A nanobody against ribosomal protein bL9

The target was large ribosomal subunit protein bL9 from the Parcubacteria group.

Target sequence: MQVILRKQVEKLGHAGDVKDVSSGYFRNFLFPRGLAHLATAAGLEQAKRMQRDAAYQHAKDQEAFAMFLEALQKEQIVILRKATDEGHLFGSVTEADIVSALAGKGHNLDEKHIHLEAHIKELGTYPVTVIFDDMVTGIISITVERDQSPSQK

Starting nanobody, numbered sequentially rather than by an antibody scheme: QVQLQESGGGLVQAGGSLRLSCAASGNLFRLFSYGWYRQAPGKEREFVASITFNGIANYADSVKGRFTISRDNAKNTVYLQMNSLKPEDTAVYYCAVLLSPRSRGAPGARYWGQGTQVTVSS

Predicted starting complex, target first:
């Protein structure tokens, strides 16, 4: 029989999930504890339509983010920093610094989408992983160059 | 993919006002910059106004001071307030997503809406 979970149930699913369970499991465990309700035929059909619509919308979001990422990959993204003669930064470039640099170029990339294994401490060009979800990821190239402005007049 | 739907067009006398709306689908509204474009009969589609993700607006010279672009991130909607309308403003108005937020050109625009007709009579 199909039931709609009202709460998270370990090894079964989350609130709002439609699951197929034995009638004994429902009658003797799920229903008495308020963990699930019986799914009506109309309710099940509505839940399936909602899930299909949500999947369709998520696929459209994936496509939109992929287009944004492709446009971003065509940009030259340069961060200027003061560095020693050996090319060591006096601080580091963090995810937040990358967000700020991109915003200055008019690109809105949330910090949560940036995966940086270690903060950048030297001049150079670095691959930075951008993750929307399991299916949409990519690499942008970030170049950290020496800031020459004040030292050169 | 983003789906855009324009509304608020109509017939108005010269000197009048209209407010156009562009409703965007999906959960990535805040990611993008948006633009308004217009196309008069027999003419190419032209830039009207743009607004960046963080609210910085740009305008074509022909509309500066008369039109105001804005965005409401809570409603996933972009607006174009059009004041002091002239017969020359008669066109179909389109909204679009701008993948290149510094570009005014149509090549940087994506996900065009269906358009809304604005007609300004003398």
């Amino acid at each position: 029989m199909q039931v709609i979970l009202r709460k998270q149930v370990e090894k079964l699913g989350h609130a709002g999930d439609v699951k197929d369970v034995s009638s004994g499991y429902f009658r003797n465990f799920l229903f008495p504890r308020g963990l699930a309700h019986l799914a009506t035929a109309a309710g099940l059909e509505q839940a399936k339509r909602m899930q299909r619509d949500a999947a369709y919308q998520h696929a459209k979001d994936q496509e939109a983010f992929a287009m944004f990422l492709e446009a971003l990959q065509k940009e030259q993204i340069v961060i200027l920093r003061k560095a020693t003669d050996e090319g060591h930064l006096f601080g580091s470039v963090t995810e937040a610094d990358i967000v700020s640099a991109l915003a200055g170029k008019g690109h809105n990339l949330d910090e949560k989408h940036i995966h940086l294994e270690a903060h950048i401490k030297e001049l150079g060009t670095y691959p930075v992983t951008v993750i929307f979800d399991d299916m949409v990821t990519g690499i942008i190239s970030i170049t950290v160059e020496r800031d020459q402005s004040p030292s050169q007049k | 993919q983003v789906q855009l739907q324009e509304s608020g067009g109509g017939l108005v006398q010269a000197g009048g006002s209209l407010r156009l709306s562009c409703a965007a689908s999906g959960n990535l509204f805040r990611l993008f910059s948006y633009g308004w474009y217009r196309q008069a009969p027999g003419k190419e589609r032209e830039f009207v106004a743009s607004i960046t993700f963080n609210g910085i607006a740009n305008y074509a010279d022909s509309v500066k001071g008369r039109f105001t672009i804005s965005r409401d991130n809570a409603k996933n909607t972009v607006y174009l307030q059009m004041n002091s309308l002239k017969p020359e403003d008669t066109a179909v108005y389109y909204c679009a997503v701008l993948l290149s937020p510094r570009s005014r050109g149509a090549p940087g625009a994506r996900y065009w809406g269906q358009g809304t007709q604005v007609t300004v009579s003398s």

All structures and binding outcomes described here came from prediction, and none was measured.

The first step made Leu31Phe in CDR1 of the binder, where leucine packed against the target's Phe68. Computationally, the variant bound far less favorably than the template, the best design so far, which was therefore retained. No reliable pose emerged. Phenylalanine is also hydrophobic, but its rigid ring may have been too bulky for the space.

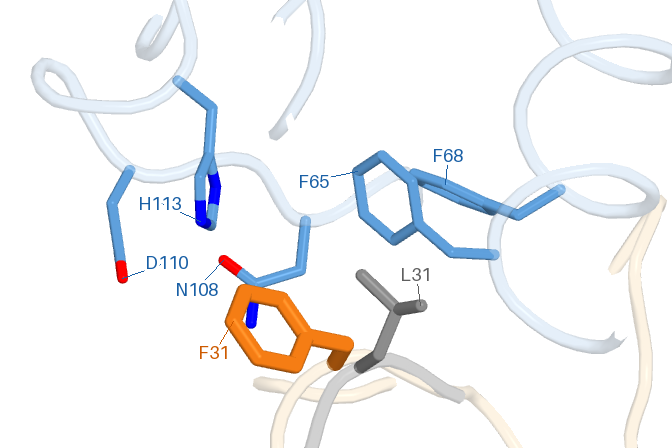
Leu31Phe beside target Phe65, Phe68 and Asn108, with the old side chain in gray, the new in orange and target residues in blue. Each close-up shows one of several predicted models, with close polar atoms joined by dashes; the discussion ignores those that don't recur across predictions.

Tyr111Glu altered a CDR3 tyrosine that only grazed the target's Glu63, Ala64 and Met67. Predicted binding was greatly weakened relative to the template, and the complex could not be modelled with confidence. A carboxylate may have been repelled by Glu63, or the ring may have supported the binder's own loops.

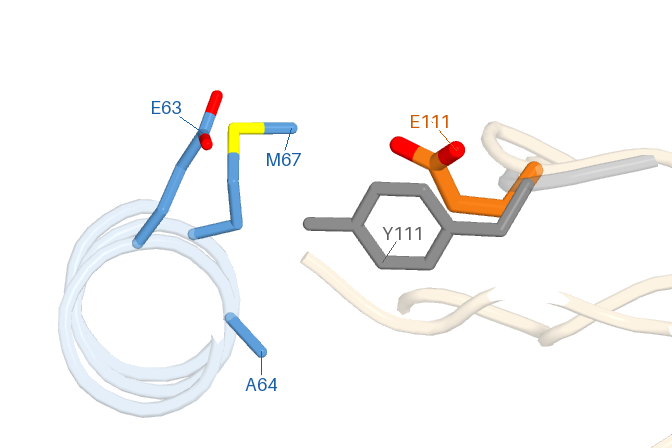
Tyr111Glu near target Glu63, Ala64 and Met67.

The next step combined Gly26Thr, Leu31Ser and Arg102Gln. In CDR1, the glycine brushed the target's Gln57 and Asp61 and the leucine lay against Phe68; in CDR3, the arginine sat near the target's like-charged Lys105. With these substitutions, predicted affinity fell steeply, and no dependable pose remained. Losing the hydrophobic contact with Phe68 was a plausible cause, though it was not isolated here.

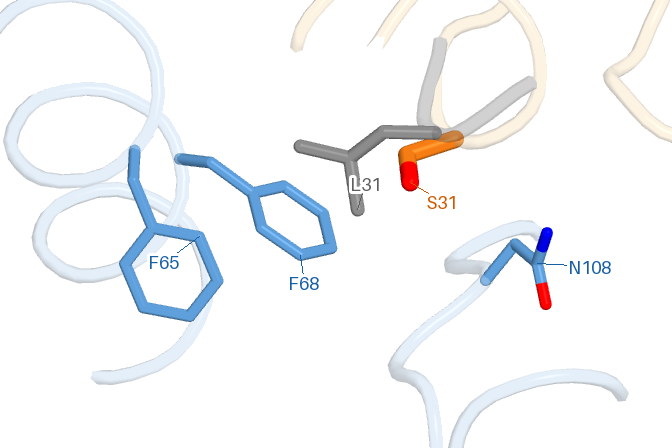
Leu31Ser near target Phe65, Phe68 and Asn108.

Gly26Met, Phe32Thr and Phe53Tyr followed. Besides the peripheral glycine, these replaced a CDR1 ring resting on the target's Ala64 and Phe68, and a CDR2 ring covering its Ala103, Gly106, His107 and Asn108. In the calculations, this binder compared very poorly with the template and had no convincing placement. Threonine removed much nonpolar surface and tyrosine added a hydroxyl that may have lacked a partner, but the three effects could not be separated.

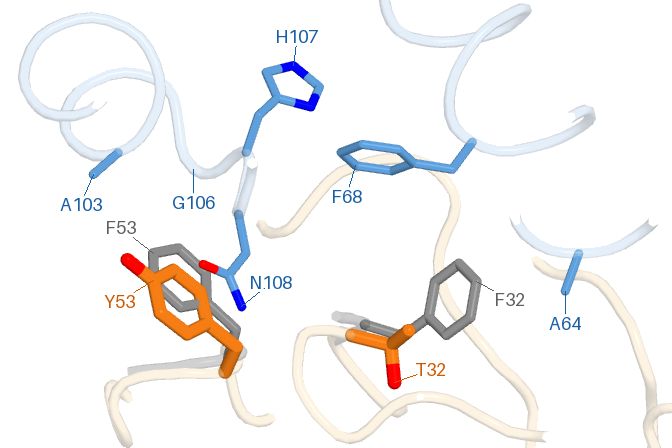
Phe32Thr and Phe53Tyr with target Ala64, Phe68, Ala103, Gly106, His107 and Asn108.

Pro101Asn and Arg110Ile changed two CDR3 residues, which lay against the target's Gly106 and Met67, respectively. The binding prediction was much weaker than for the template, with no trustworthy pose. Proline restricts the backbone, so its removal may have loosened the loop, although the isoleucine could also have been responsible.

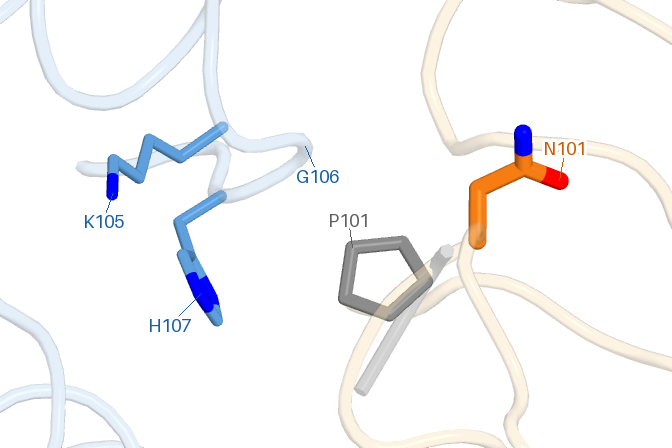
Pro101Asn near target Lys105, Gly106 and His107.

Arg30Ser in CDR1 was paired with Gly105Ser in CDR3. The arginine's backbone formed a hydrogen bond with the target's Asn108, while the glycine had no persistent contact. Predicted affinity rose, and this variant became the template. Ser30 kept the bond, as a backbone interaction allows, Ser105 made no lasting contact, and the binder's Arg110 left the target's Met67. These contacts did not explain the gain.

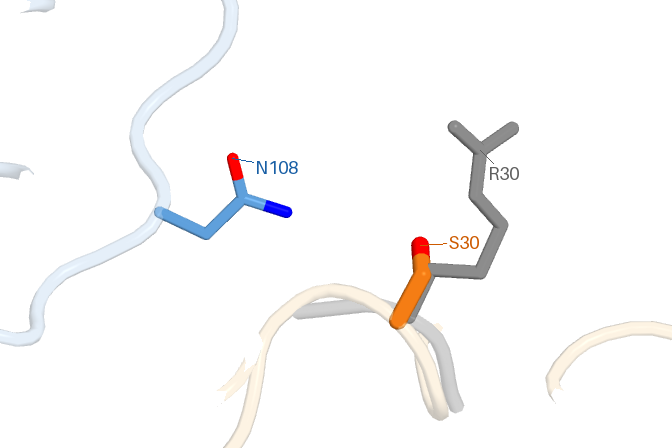
Arg30Ser beside target Asn108.

Ser30Lys and Phe32Leu then replaced the CDR1 serine bonded to the target's Asn108 and the ring on its Ala64 and Phe68. The modelled binder bound far less favorably than the template and lacked a reliable pose. Since position 30 had already accommodated a long, positive arginine, suspicion fell more on the lost ring, though neither substitution was tested alone.

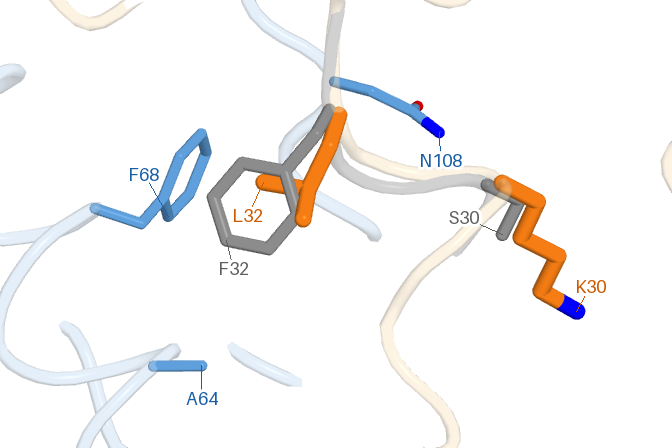
Ser30Lys and Phe32Leu with target Ala64, Phe68 and Asn108.

Leu99Gln and Tyr111Ser involved a CDR3 leucine packed on the target's Met67 and the tyrosine skirting Glu63, Ala64 and Met67. Predicted binding weakened sharply relative to the template, and no credible complex was found. Both substitutions put polar groups where nonpolar surface had faced the methionine, and either might have caused the loss.

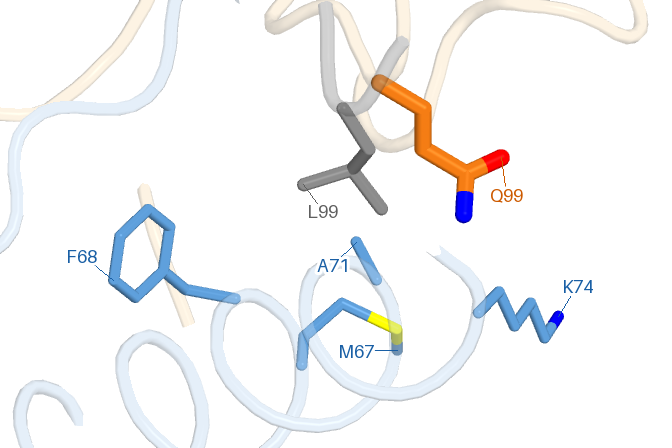
Leu99Gln near target Met67, Phe68, Ala71 and Lys74.

Ser33Ala removed the hydroxyl from a CDR1 residue in faint contact with the target's Gly106. Computed affinity increased, and the substitution entered the template. Ala33 had no steady contact of its own, while the binder's Arg110 returned to the target's Met67. The benefit was perhaps indirect, arising from better packing within the binder.

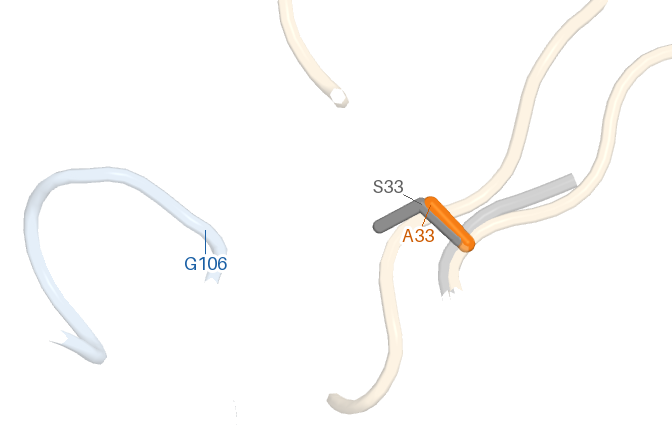
Ser33Ala near target Gly106.

Leu31Ile, Thr52Ile and Pro107Glu came together. The leucine now touched both Phe65 and Phe68 of the target, whereas the CDR2 threonine and CDR3 proline had no stable contacts. Computationally, the variant bound more favorably than the template, and all three substitutions were carried forward. Ile31 retained only Phe68, Ile52 settled against the target's Gly106, and Glu107 made no regular contact. Glycine leaves the backbone accessible to a nonpolar neighbor, so Ile52 offered a possible explanation, but its contribution was not isolated.

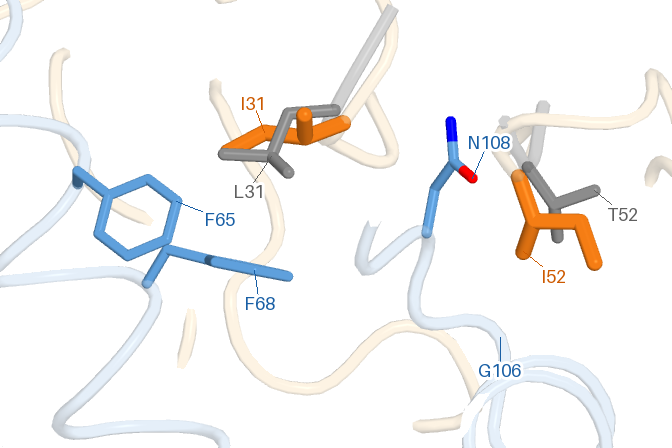
Leu31Ile and Thr52Ile with target Phe65, Phe68, Gly106 and Asn108.

Ile31Leu restored the original residue opposite the target's Phe68, while Pro101Ser replaced the proline resting on its Gly106 and His107. The binding prediction was far below that of the template. The binder shifted, bringing Leu31 against the target's His115 and Thr129 and letting Ser101 hydrogen-bond to the backbone of Met135 and Thr137; the binder's Arg102 left the target's Lys105. Leucine had suited earlier templates, which suggested that losing the proline had unsettled the pose.

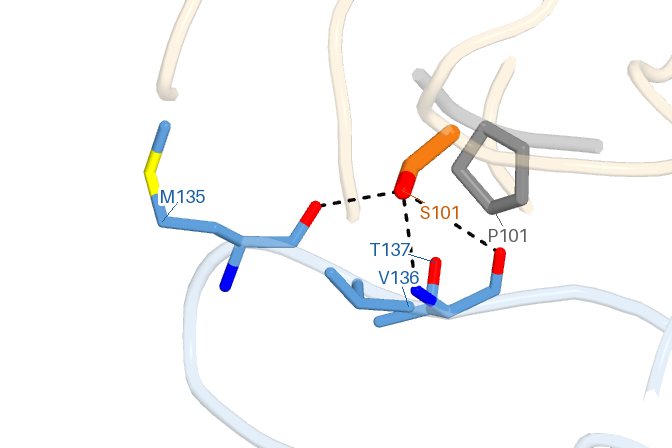
Pro101Ser with target Met135, Val136 and Thr137.

Leu28Trp enlarged a CDR1 residue nestled against the target's Asp61, Ala64 and Phe65. Predicted affinity fell, and the template stood. Tryptophan kept the same partners, and the binder's Ile31 and Tyr111 gained packing on the target's Phe65 and Met67, respectively. However, the backbone hydrogen bond between binder Gln1 and target Lys60 disappeared. The larger ring may have nudged the binder out of its best fit.

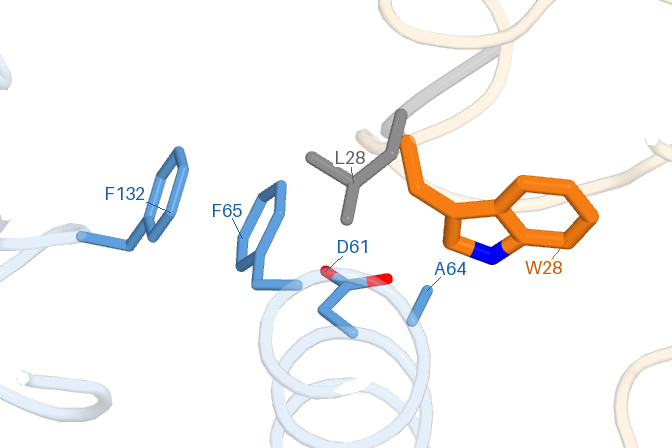
Leu28Trp with target Asp61, Ala64, Phe65 and Phe132.

Arg102Gln was tried alone, removing the CDR3 positive charge that lay against the target's Lys105. In the model, this binder bound comparably to the template and was not adopted. Glutamine still packed on Lys105 and added a hydrogen bond to the backbone of the target's Gly104. The like charges had apparently cost little, perhaps because water screened them.

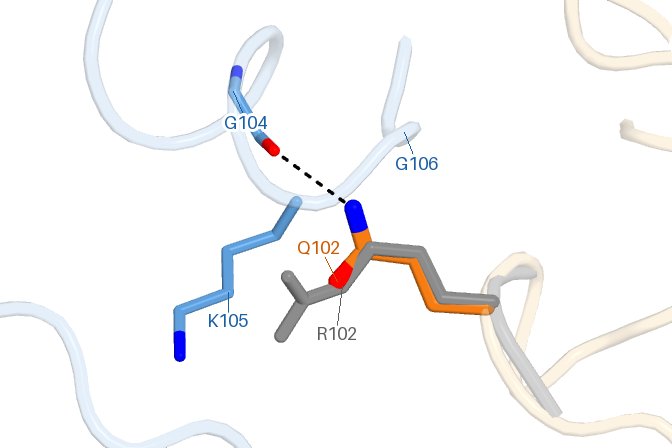
Arg102Gln with target Gly104, Lys105 and Gly106.

Tyr111Ser, also on its own, removed the CDR3 ring that skimmed the target's Glu63, Ala64 and Met67. Predicted binding was drastically weakened relative to the template, leaving no dependable pose. Because uncharged serine fared poorly just as glutamate had, loss of the ring seemed a better explanation than repulsion. Its light contacts hardly accounted for the effect, suggesting a role in supporting the binder's loops.

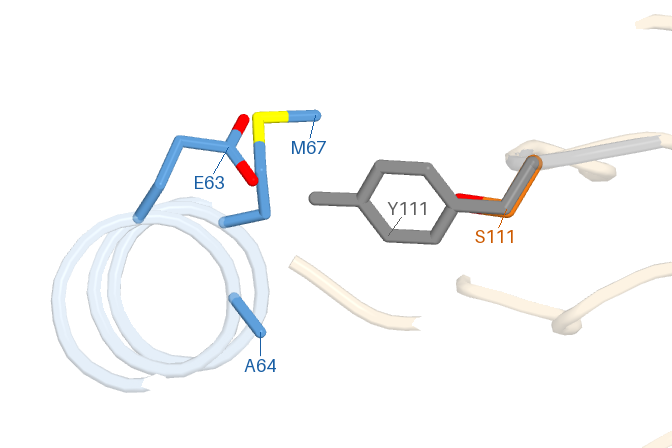
Tyr111Ser near target Glu63, Ala64 and Met67.

Ile31Gln placed an amide at the CDR1 position packed against the target's Phe68. Expected affinity dropped far below the template's. Glutamine made only glancing contact with the target's Phe68, Asn108, Leu109 and Asp110. Taken with the phenylalanine and serine variants, this implied a site suited to a medium-sized aliphatic side chain.

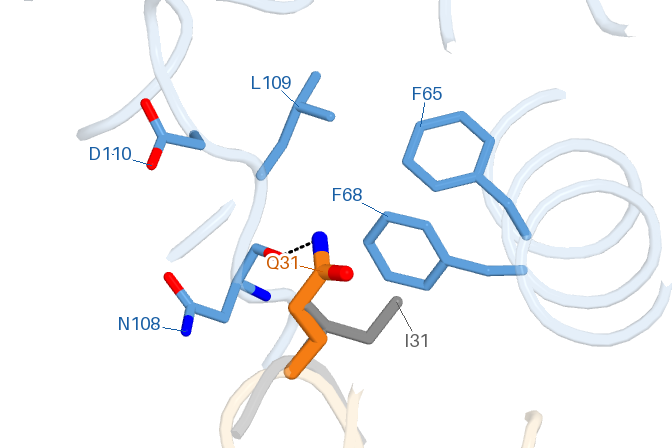
Ile31Gln with target Phe68, Asn108, Leu109 and Asp110.

Phe53Leu, Arg102Leu and Tyr111Phe changed the CDR2 ring spanning the target's Ala103 and Gly106 to Asn108, the arginine beside its Lys105, and the tyrosine at the edge of its Glu63, Ala64 and Met67. Computationally, the variant bound less favorably than the template. Leu53 reached only Ala103 and Asn108, Leu102 stayed on Lys105, and Phe111 packed on Ala64 and Met67. The binder's Leu28 also gained the target's Phe132, and its Ile31 gained Phe65 and Leu109. Reduced coverage at position 53 may have outweighed these additions, though the substitutions were not separated.

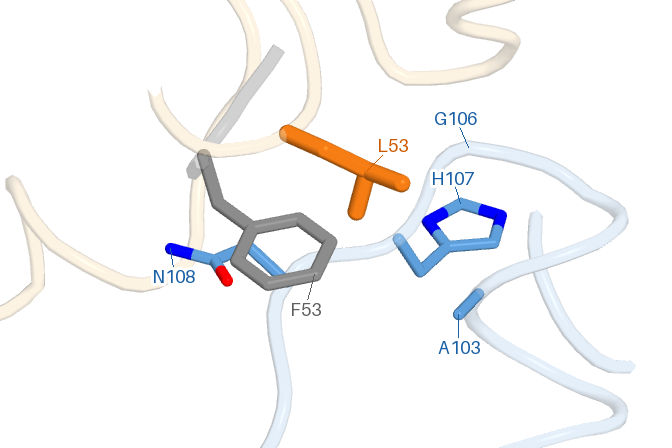
Phe53Leu with target Ala103, Gly106, His107 and Asn108.

Phe53Gln replaced that same ring, over the target's Ala103, Gly106, His107 and Asn108, with a polar side chain. The binding prediction was far weaker than the template's, and no secure pose was found. A flexible amide probably could not replace the broad nonpolar face laid across this loop.

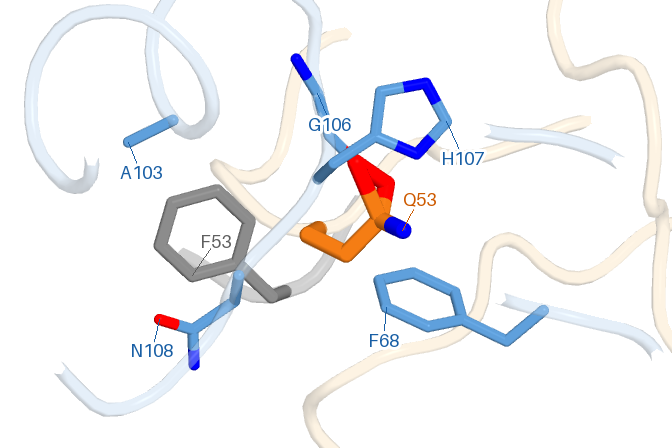
Phe53Gln with target Phe68, Ala103, Gly106, His107 and Asn108.

The best design overall carried Arg30Ser, Leu31Ile, Ser33Ala, Thr52Ile, Gly105Ser and Pro107Glu. It was predicted to bind far better than the starting nanobody, through a confidently modelled interface.

Final sequence: QVQLQESGGGLVQAGGSLRLSCAASGNLFSIFAYGWYRQAPGKEREFVASIIFNGIANYADSVKGRFTISRDNAKNTVYLQMNSLKPEDTAVYYCAVLLSPRSRSAEGARYWGQGTQVTVSS

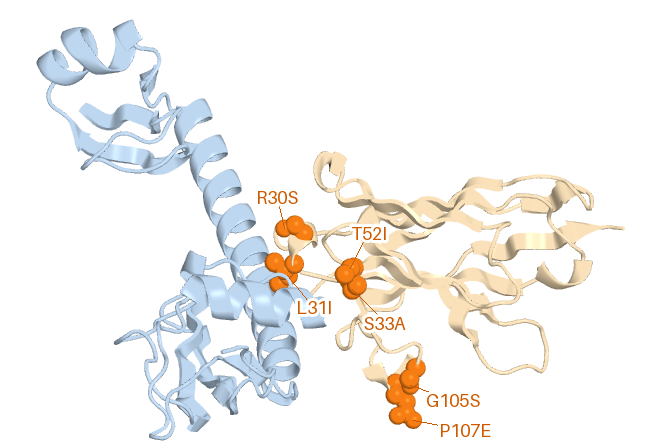
The final complex, with the target in pale blue, the binder in pale orange and side chains that differ from the start as orange spheres.

The predictions favored a binder that covered two target surfaces with well-fitted nonpolar side chains. On the helix bearing Ala64, Phe65, Met67 and Phe68, they preferred leucine to tryptophan at binder position 28 and isoleucine or leucine at 31, with Phe32 and Leu99 completing the patch. On the target's loop from Gly106 to Asn108, they favored the binder's Phe53, flanked by Ile52 and Pro101. The evidence for positions 32, 52, 99 and 101 came only from combined substitutions. Hydrogen bonds from binder Gln1, Asn27 and Ser30 to target Lys60, Asp61 and Asn108, respectively, bordered this core.

The predictions also favored alanine over serine at binder position 33 and an aromatic ring at 111, despite their slight or absent contacts, while position 102 accepted arginine or glutamine. They argued against extra bulk at 28 and 31, and against replacing the side chains at 31, 53 or 111 with polar, nonaromatic ones.